Nanobody substitutions against a RelE/ParE family toxin

An arginine on a helix of the target is touched by both CDR1 and CDR3 of the starting binder, a 120-residue nanobody. The target is a type II toxin-antitoxin system RelE/ParE family toxin from Nocardiopsis rhodophaea. Every structure and binding outcome here is predicted by computation, and none is measured.

Target sequence: MSDDNPIVYHVAYDSLARKELSRLDKSSARRVHAAVLALAKDPRPRGCRQLKGYPGMWRSRVGGYRVVYRIDDGRLTVLALRVAHRREVFRKY

Starting nanobody: QVQLVESGGGLVQAGGSLRLSCAASGSNVFLYDVGWYRQAPGKQREVVATSTLDGRTNYADSVKGRFTISRDNDKNTVDLQMNNLKPEDTADYYCRARESSPEVRAKNYWGQGTQVTVSS

The two are predicted to dock like this:
Amino acid sequence: MSDDNPIVYHVAYDSLARKELSRLDKSSARRVHAAVLALAKDPRPRGCRQLKGYPGMWRSRVGGYRVVYRIDDGRLTVLALRVAHRREVFRKY
Amino acid sequence: QVQLVESGGGLVQAGGSLRLSCAASGSNVFLYDVGWYRQAPGKQREVVATSTLDGRTNYADSVKGRFTISRDNDKNTVDLQMNNLKPEDTADYYCRARESSPEVRAKNYWGQGTQVTVSS
């Protein structure tokens, strides 16, 4: 019966993503956080996209924000790397 | 940087209940792994209860089934509901918030503590 439990990933924030979230108003930060937590049970939700040229890295939209994250299927971890308003340009992602 | 202030400690009879609260300011508590720790006089500080930001909880064996850690994102607090208190639960109780980064340099933030005394 243990095999009937869904695979659940551990979620963490990179220090930059945490700082970016702390700058948002509480309501927006909460919405983004809830979406990141949902990745624990579904790390590749509908509408996510893999970053071209960056294997293991993905992005997803949460309202007006973009979240960049890394999936490690071997360790069952999701690491949120960046959170920015979707109109902002990340230098690397 | 998050600042933490504990409240809710006091004197209670064995078998009673208390609810401790840790109020956070300067940041949102839901961005951190959090926990409650305690230290009785002459003893080392020990973990009581922890909650990761993704909702995984762990409890010391001595408090399982009696204590419950919870978060309130609206109030920006972390609470510890303590039921069926025993004299051995007497201690200073401390709230901790920890950056959930996999980095070795993850920072810890501590409150100043609140005293719980359980009389027989």
């Amino acid at each position: 019966m243990s095999d009937d439990n869904p695979i659940v990933y551990h979620v963490a924030y990179d220090s930059l993503a945490r700082k970016e979230l702390s700058r948002l108003d509480k309501s927006s930060a909460r919405r983004v956080h809830a979406a990141v937590l949902a990745l624990a049970k579904d790390p590749r939700p509908r509408g996510c996209r893999q970053l071209k040229g960056y294997p293991g890295m993905w992005r997803s939209r949460v309202g007006g924000y973009r979240v960049v994250y890394r999936i490690d299927d071997g360790r069952l971890t999701v690491l949120a790397l960046r959170v920015a308003h979707r109109r902002e340009v990340f230098r690397k992602y | 940087q998050v600042q933490l202030v504990e409240s809710g400690g006091g004197l209670v009879q064995a078998g009673g209940s208390l609810r401790l609260s840790c109020a956070a300011s300067g940041s949102n508590v839901f961005l951190y792994d959090v926990g409650w720790y305690r230290q009785a006089p002459g003893k080392q500080r020990e973990v009581v209860a922890t909650s990761t930001l993704d909702g995984r909880t762990n409890y010391a064996d001595s408090v399982k089934g009696r204590f419950t850690i919870s978060r309130d994102n609206d109030k920006n607090t972390v609470d510890l509901q303590m039921n069926n208190l025993k004299p051995e639960d007497t201690a200073d109780y401390y709230c901790r918030a920890r950056e959930s980064s996999p980095e070795v340099r993850a920072k810890n933030y501590w409150g100043q503590g609140t005293q719980v005394t359980v009389s027989s």

Numbering runs sequentially along each chain, without an antibody scheme. The arginine is target Arg18. Binder Leu31, Tyr32 and Glu99 lie against it, while Ser100 and the Leu31 backbone hydrogen-bond to it. Binder Phe30 rests on target Ala29, Arg30 and His33, and framework Asp74 forms a salt bridge with that Arg30. CDR2 meets the target strand running from His10 to Tyr13.

Each mutant is built on the template, the best design so far, and compared with it. All substitutions are in the binder.

The first mutant, p.Ser27Thr, is predicted to destabilize the complex. Serine and threonine at this CDR1 position both just graze target Ser22. Elsewhere, binder Leu31 picks up target Tyr13 and binder Pro102 leaves target Leu79. These small changes do not clearly explain the decline.

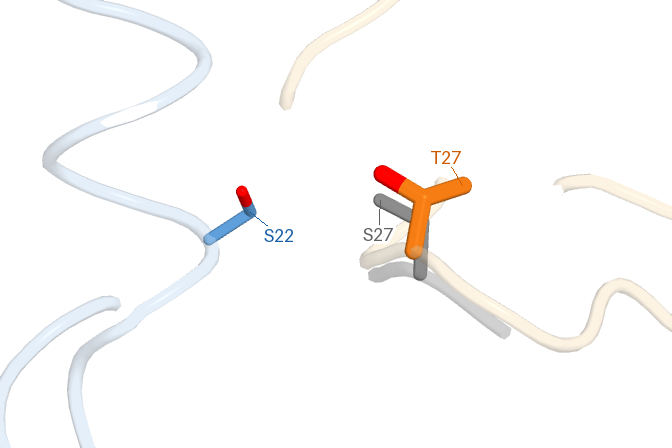
Position 27 in p.Ser27Thr beside target Ser22, with the old side chain gray, the new one orange and the target blue. Here and below, any dashes link polar atoms that lie close in one sampled model; only those that persist from model to model count as bonds in the text.

For p.Glu99Asp in CDR3, the prediction is a large impairment. Glu99 lies against target Arg18, whereas the mutant has no reliable placement on the target. Aspartate keeps the charge but is a methylene shorter, which suggests that reach matters here.

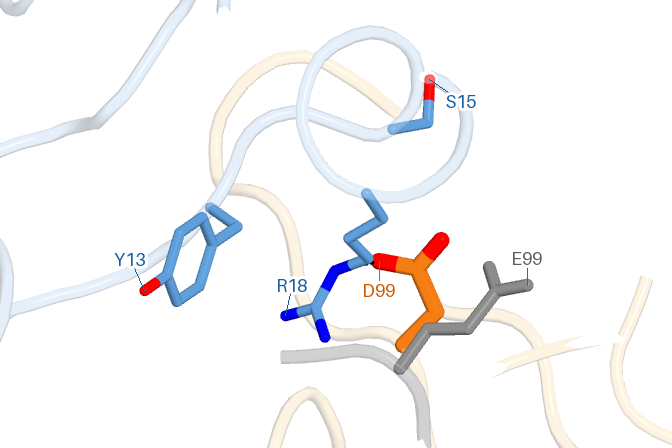
The p.Glu99Asp site with target Tyr13, Ser15 and Arg18.

Applied to the template, p.Leu31Met with p.Asp54Glu disfavors predicted binding. Met31 keeps leucine's packing on target Arg18 and Leu21 and adds Tyr13, but loses Ser22 and the backbone hydrogen bond to Arg18. In CDR2, Glu54 retains the bond to the target Val11 backbone and also engages His10. The nanobody shifts, gaining a salt bridge from its Glu103 to target Arg70 but giving up contacts with target Lys26 and Arg30. The losses may outweigh the gains, though neither substitution can be singled out.

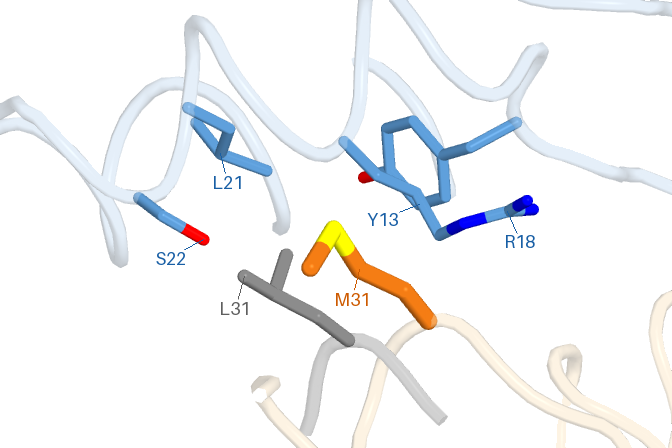
The p.Leu31Met site with target Tyr13, Arg18, Leu21 and Ser22.

The expected effect of p.Asn28Leu with p.Arg56Ser is that binding gets weaker. Asn28 only brushes target Lys26 and Ala29, and leucine settles on Ser22 instead. Ser56 drops the arginine's contact with target His10, and nearby binder Asp54 loses its bond to the target backbone. A looser CDR2 is one possible cause.

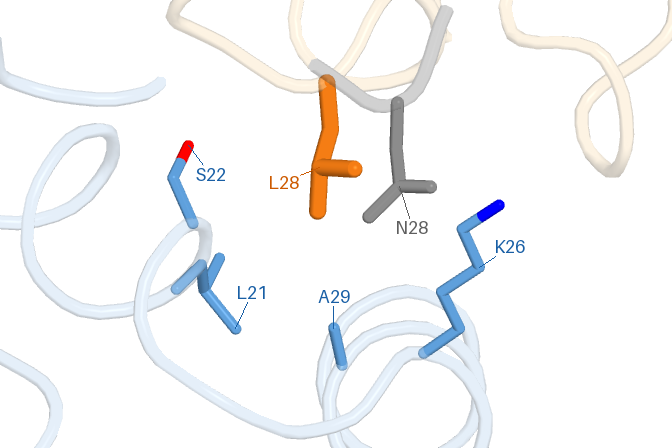
The p.Asn28Leu site with target Leu21, Ser22, Lys26 and Ala29.

With p.Asp54Ser, computed affinity is greatly diminished versus the template. Asp54 hydrogen-bonds to the backbone of target Val11, and the serine mutant finds no dependable binding mode. Serine may be too short to reach that strand, and it also removes a charge.

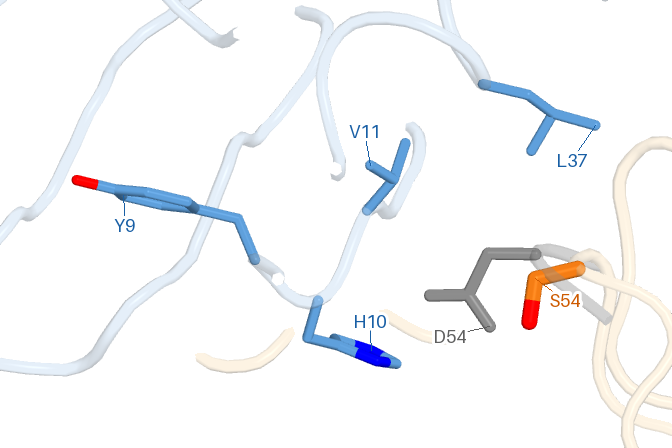
The p.Asp54Ser site with target Tyr9, His10, Val11 and Leu37.

Introduce p.Leu53Asp with p.Pro102Arg and the result is a decline in modelled binding. Leu53 in CDR2 covers target Val11 and Tyr13. In a shifted pose, Asp53 instead bonds to target His33 and touches Leu37. Arg102 gives up proline's packing on target Leu79 and only skims Ala12 and Tyr13. Binder Asp54 and Arg56 also lose their hold on the strand. Plausibly, a carboxylate is a poor match for the nonpolar surface that leucine covers.

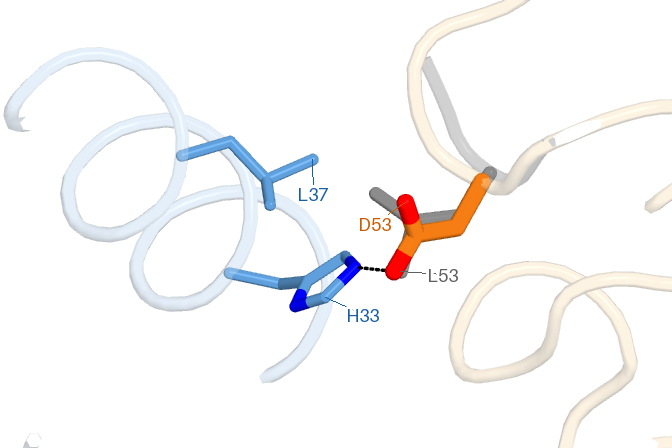
The p.Leu53Asp site with target His33 and Leu37, the old binder overlaid on the new pose.

The pair p.Arg56Thr and p.Glu99Gln strongly destabilizes the predicted complex. The original residues lie against target His10 and Arg18, respectively, and the mutant cannot be placed with confidence. Glutamine has glutamate's length without its charge, so position 99 may need both, although the loss of binder Arg56 could contribute.

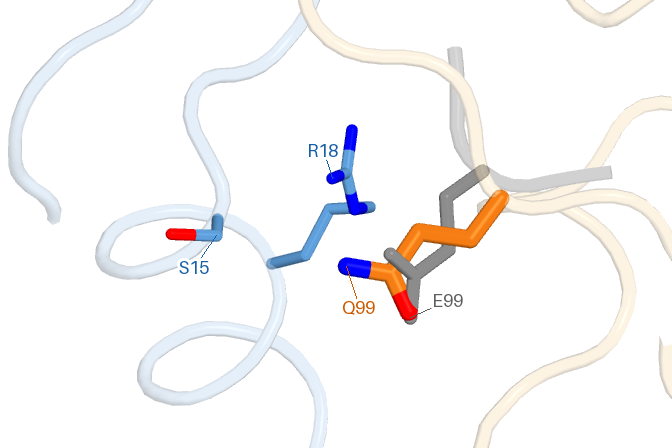
The p.Glu99Gln site with target Ser15 and Arg18.

For p.Leu31Ile with p.Tyr32Lys, a large impairment is predicted. Both original CDR1 residues flank target Arg18, and no trustworthy pose emerges without them. Lysine would replace an aromatic ring with a positive charge beside that arginine, a likely source of repulsion. The effect of isoleucine's different branching cannot be separated from this.

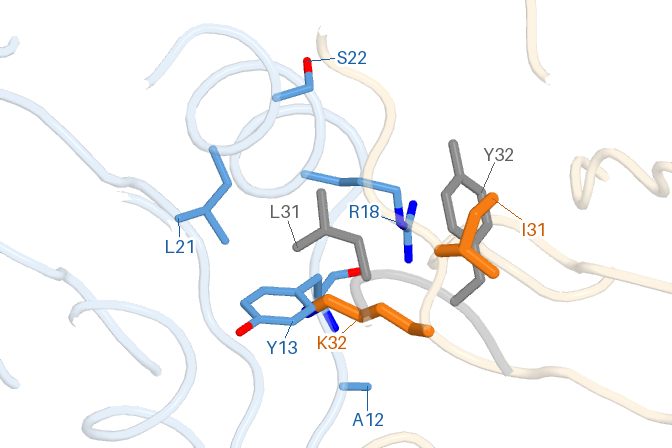
Substitutions p.Leu31Ile and p.Tyr32Lys overlaid on the earlier pose, with target Tyr13, Arg18, Leu21 and Ser22.

Applied to the template, p.Leu53Ser with p.Glu99Leu heavily disfavors computed binding. The mutant's position on the target is unresolved. Serine offers little nonpolar surface to target Val11 and Tyr13, and leucine offers no negative charge to target Arg18, so either change could be responsible.

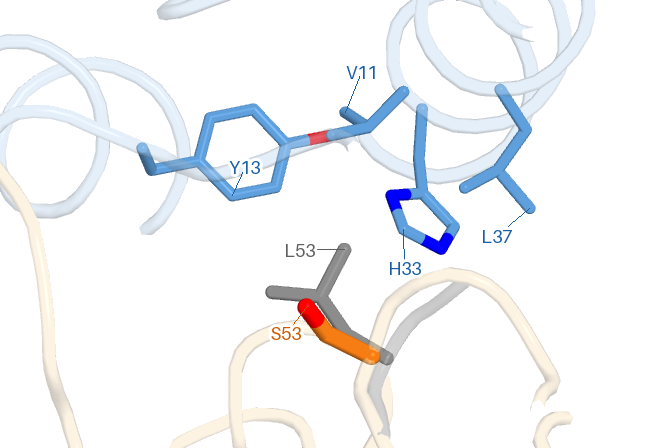
The p.Leu53Ser site overlaid on the earlier pose, with target Val11, Tyr13, His33 and Leu37.

The predicted effect of p.Leu53Met with p.Glu103His is weaker binding. Glu103 in CDR3 sits near target Asp14, so removing its charge might seem helpful, yet the mutant has no well-defined pose. Flexible methionine may fit target Val11 and Tyr13 less well than leucine, but there are no reliable contacts to settle the matter.

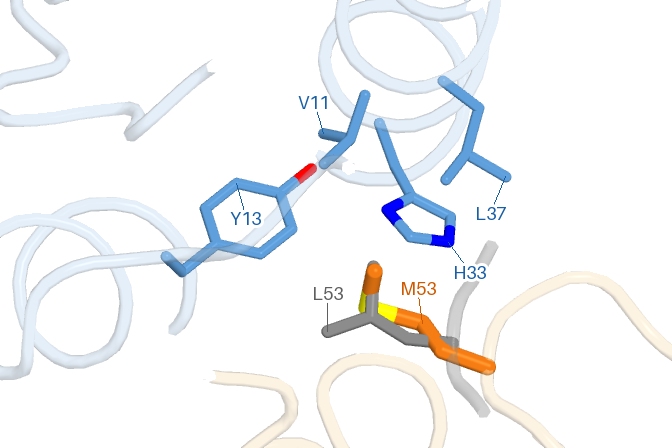
The p.Leu53Met site with target Val11, Tyr13, His33 and Leu37.

With p.Leu31Ala and p.Ser100Phe, modelled affinity falls far below the template's. No convincing complex forms. Alanine removes most of the side chain that meets target Arg18, Leu21 and Ser22, while bulky phenylalanine lacks the hydroxyl with which Ser100 bonds to that arginine. Both changes may disturb its surroundings.

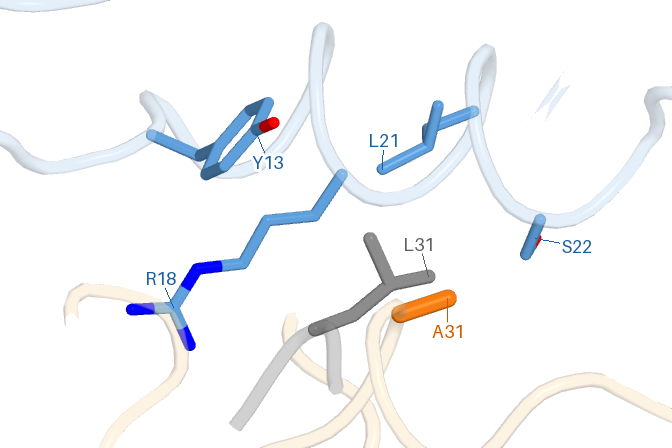
The p.Leu31Ala site with target Tyr13, Arg18, Leu21 and Ser22.

Introduce p.Ser27Arg with p.Ser101Asn and what follows is a large improvement in predicted binding. Both serines make only glancing contact. Arg27 now lies along target Lys19 and Ser22, and Asn101 in CDR3 hydrogen-bonds to target Asp14 and rests on Leu79. Neighboring binder residues gain contacts with target Ser22, Tyr13 and Thr77, although binder Asp54 and Arg56 let go of Val11 and His10 on the target strand. The longer side chains appear to bridge gaps that the serines leave open, but their separate shares are unknown. This mutant becomes the template.

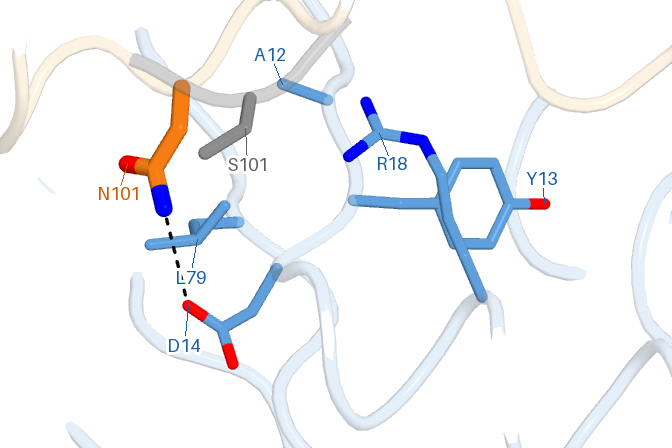
The p.Ser101Asn site with target Ala12, Tyr13, Asp14, Arg18 and Leu79.

The substitution p.Asp54Gln stabilizes the modelled complex. In this template, Asp54 merely grazes target Leu37. Gln54 hydrogen-bonds to the backbone of target Tyr9 and Val11 and lies against His10 and Val11, and binder Leu53 regains its contact with that valine. A longer side chain whose amide both donates and accepts hydrogen bonds probably suits the exposed backbone. Gln54 is carried forward.

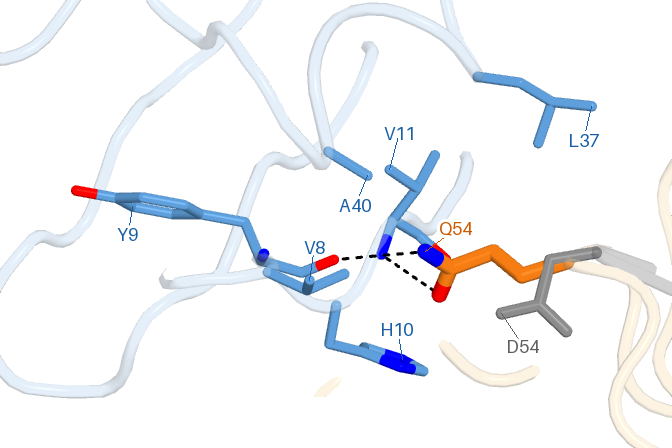
The p.Asp54Gln site with target Tyr9, His10, Val11 and Leu37.

For p.Asn28Leu with p.Leu53Val, the prediction is a probable wash. Leu28 keeps the backbone hydrogen bond to target Ser22 and adds packing there, while the shorter Val53 hardly reaches target Val11 and Tyr13. A small gain may offset a small loss, or neither may matter much. The template stays as it is.

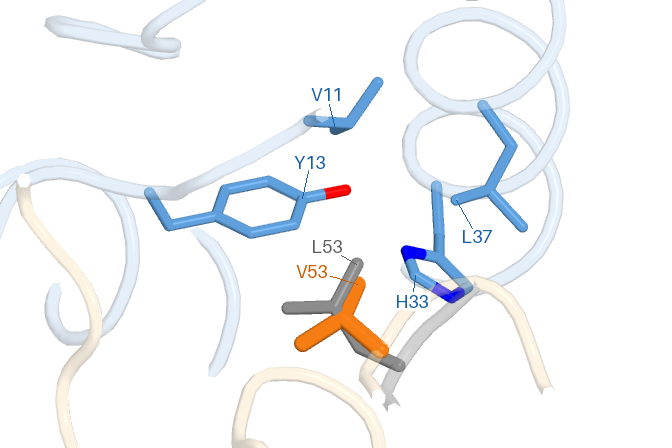
The p.Leu53Val site with target Val11, Tyr13, His33 and Leu37.

Applied to the template, p.Lys107Arg is predicted to be roughly binding-neutral. Neither side chain at this CDR3 position holds a steady contact with the target, and the charge is conserved. Binder Phe30 and Asn73 lose contacts with target Arg30 at no evident cost. The substitution is not kept.

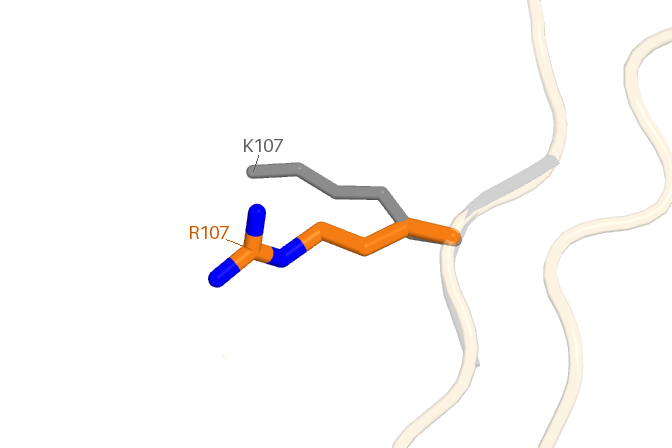
The p.Lys107Arg site, with no target residue near enough to draw.

The expected effect of p.Leu31Val with p.Ala106Ser is that binding gets stronger. Val31 stays against target Tyr13 and Arg18 but gives up Leu21 and the backbone bond to Arg18. Binder Asn28 trades its bond with target Ser22 for one to the Leu21 backbone, and binder Leu53 leaves target Tyr13. Position 106 in CDR3 makes no lasting contact before or after. The smaller valine may let CDR1 reseat against the helix, though an indirect effect of Ser106 is possible. Both join the template.

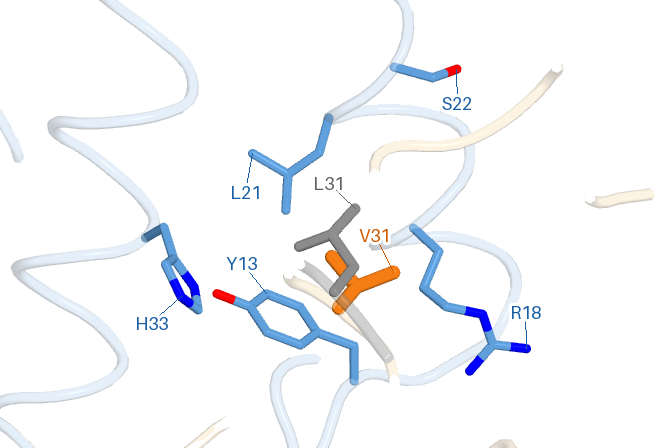
The p.Leu31Val site with target Tyr13, Arg18, Leu21, Ser22 and His33.

With p.Gln54Asp and p.Glu103Tyr, predicted affinity is diminished versus the template. Asp54 loses glutamine's bonds to the target Tyr9 and Val11 backbone and again only brushes Leu37. Glu103 by now forms a salt bridge with target Arg70. Tyrosine exchanges that for a hydrogen bond to target Asp72 and packing on Arg75, keeping Leu79. The reversal at position 54 undoes an earlier gain and could explain the decline, so tyrosine's own effect is uncertain.

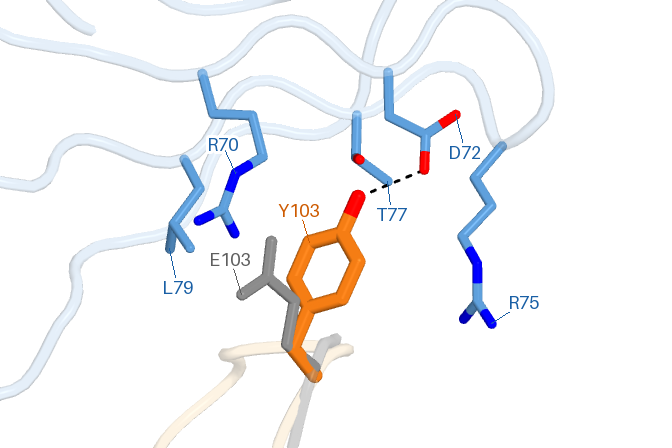
The p.Glu103Tyr site with target Arg70, Asp72, Arg75, Thr77 and Leu79.

Introduce p.Arg27Ser with p.Asn28Pro and computed binding declines steeply. Arg27 lies along target Arg18 and Lys19 in the template, while serine scarcely reaches the helix. Pro28 touches target Ser22 but cannot donate asparagine's hydrogen bond to the Leu21 backbone, and it restricts the loop's shape. Together the changes probably loosen the hold of CDR1.

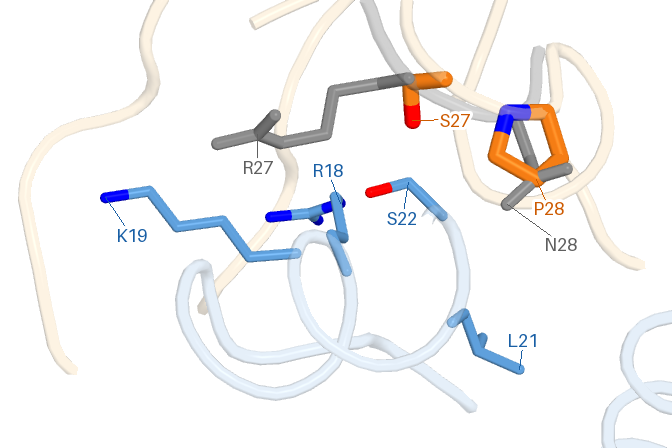
Substitutions p.Asn28Pro and p.Arg27Ser with target Arg18, Lys19, Leu21 and Ser22.

The best design overall carries p.Ser27Arg, p.Leu31Val, p.Asp54Gln, p.Ser101Asn and p.Ala106Ser. It is predicted to bind far better than the start, with a confidently modelled interface.

Final nanobody: QVQLVESGGGLVQAGGSLRLSCAASGRNVFVYDVGWYRQAPGKQREVVATSTLQGRTNYADSVKGRFTISRDNDKNTVDLQMNNLKPEDTADYYCRARESNPEVRSKNYWGQGTQVTVSS

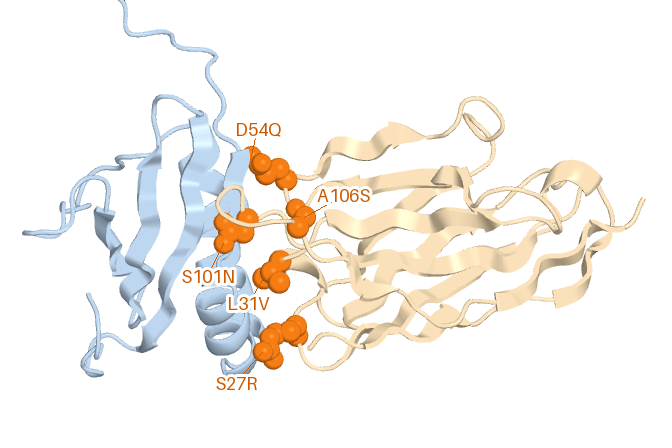
The whole final complex, with the target pale blue, the binder pale orange and side chains that differ from the start as orange spheres.

The predictions favor a binder that surrounds target Arg18, with glutamate at 99 for a salt bridge, an aromatic ring at 32 and a compact nonpolar side chain at 31. Along the same helix they favor a long residue at binder position 27 and a hydrogen-bond donor at 28, although leucine there is tolerated in one pairing. Binder Phe30 and Asp74, never varied, hold the target surface from Lys26 to His33.

On the target's strands, the clearest preference is for glutamine at binder position 54, bonding to the backbone, with an aliphatic residue beside it at 53. In CDR3, the favored design has an amide at 101 for target Asp14, proline at 102 against target Thr77 and an acid at 103 for target Arg70.

The changes most clearly worth avoiding are a shorter acid at binder position 99 and a short side chain at 54. On less direct evidence from paired substitutions, the predictions also disfavor a neutral residue at 99, a polar one at 53, lysine at 32, alanine at 31 with phenylalanine at 100, and serine at 27 with proline at 28.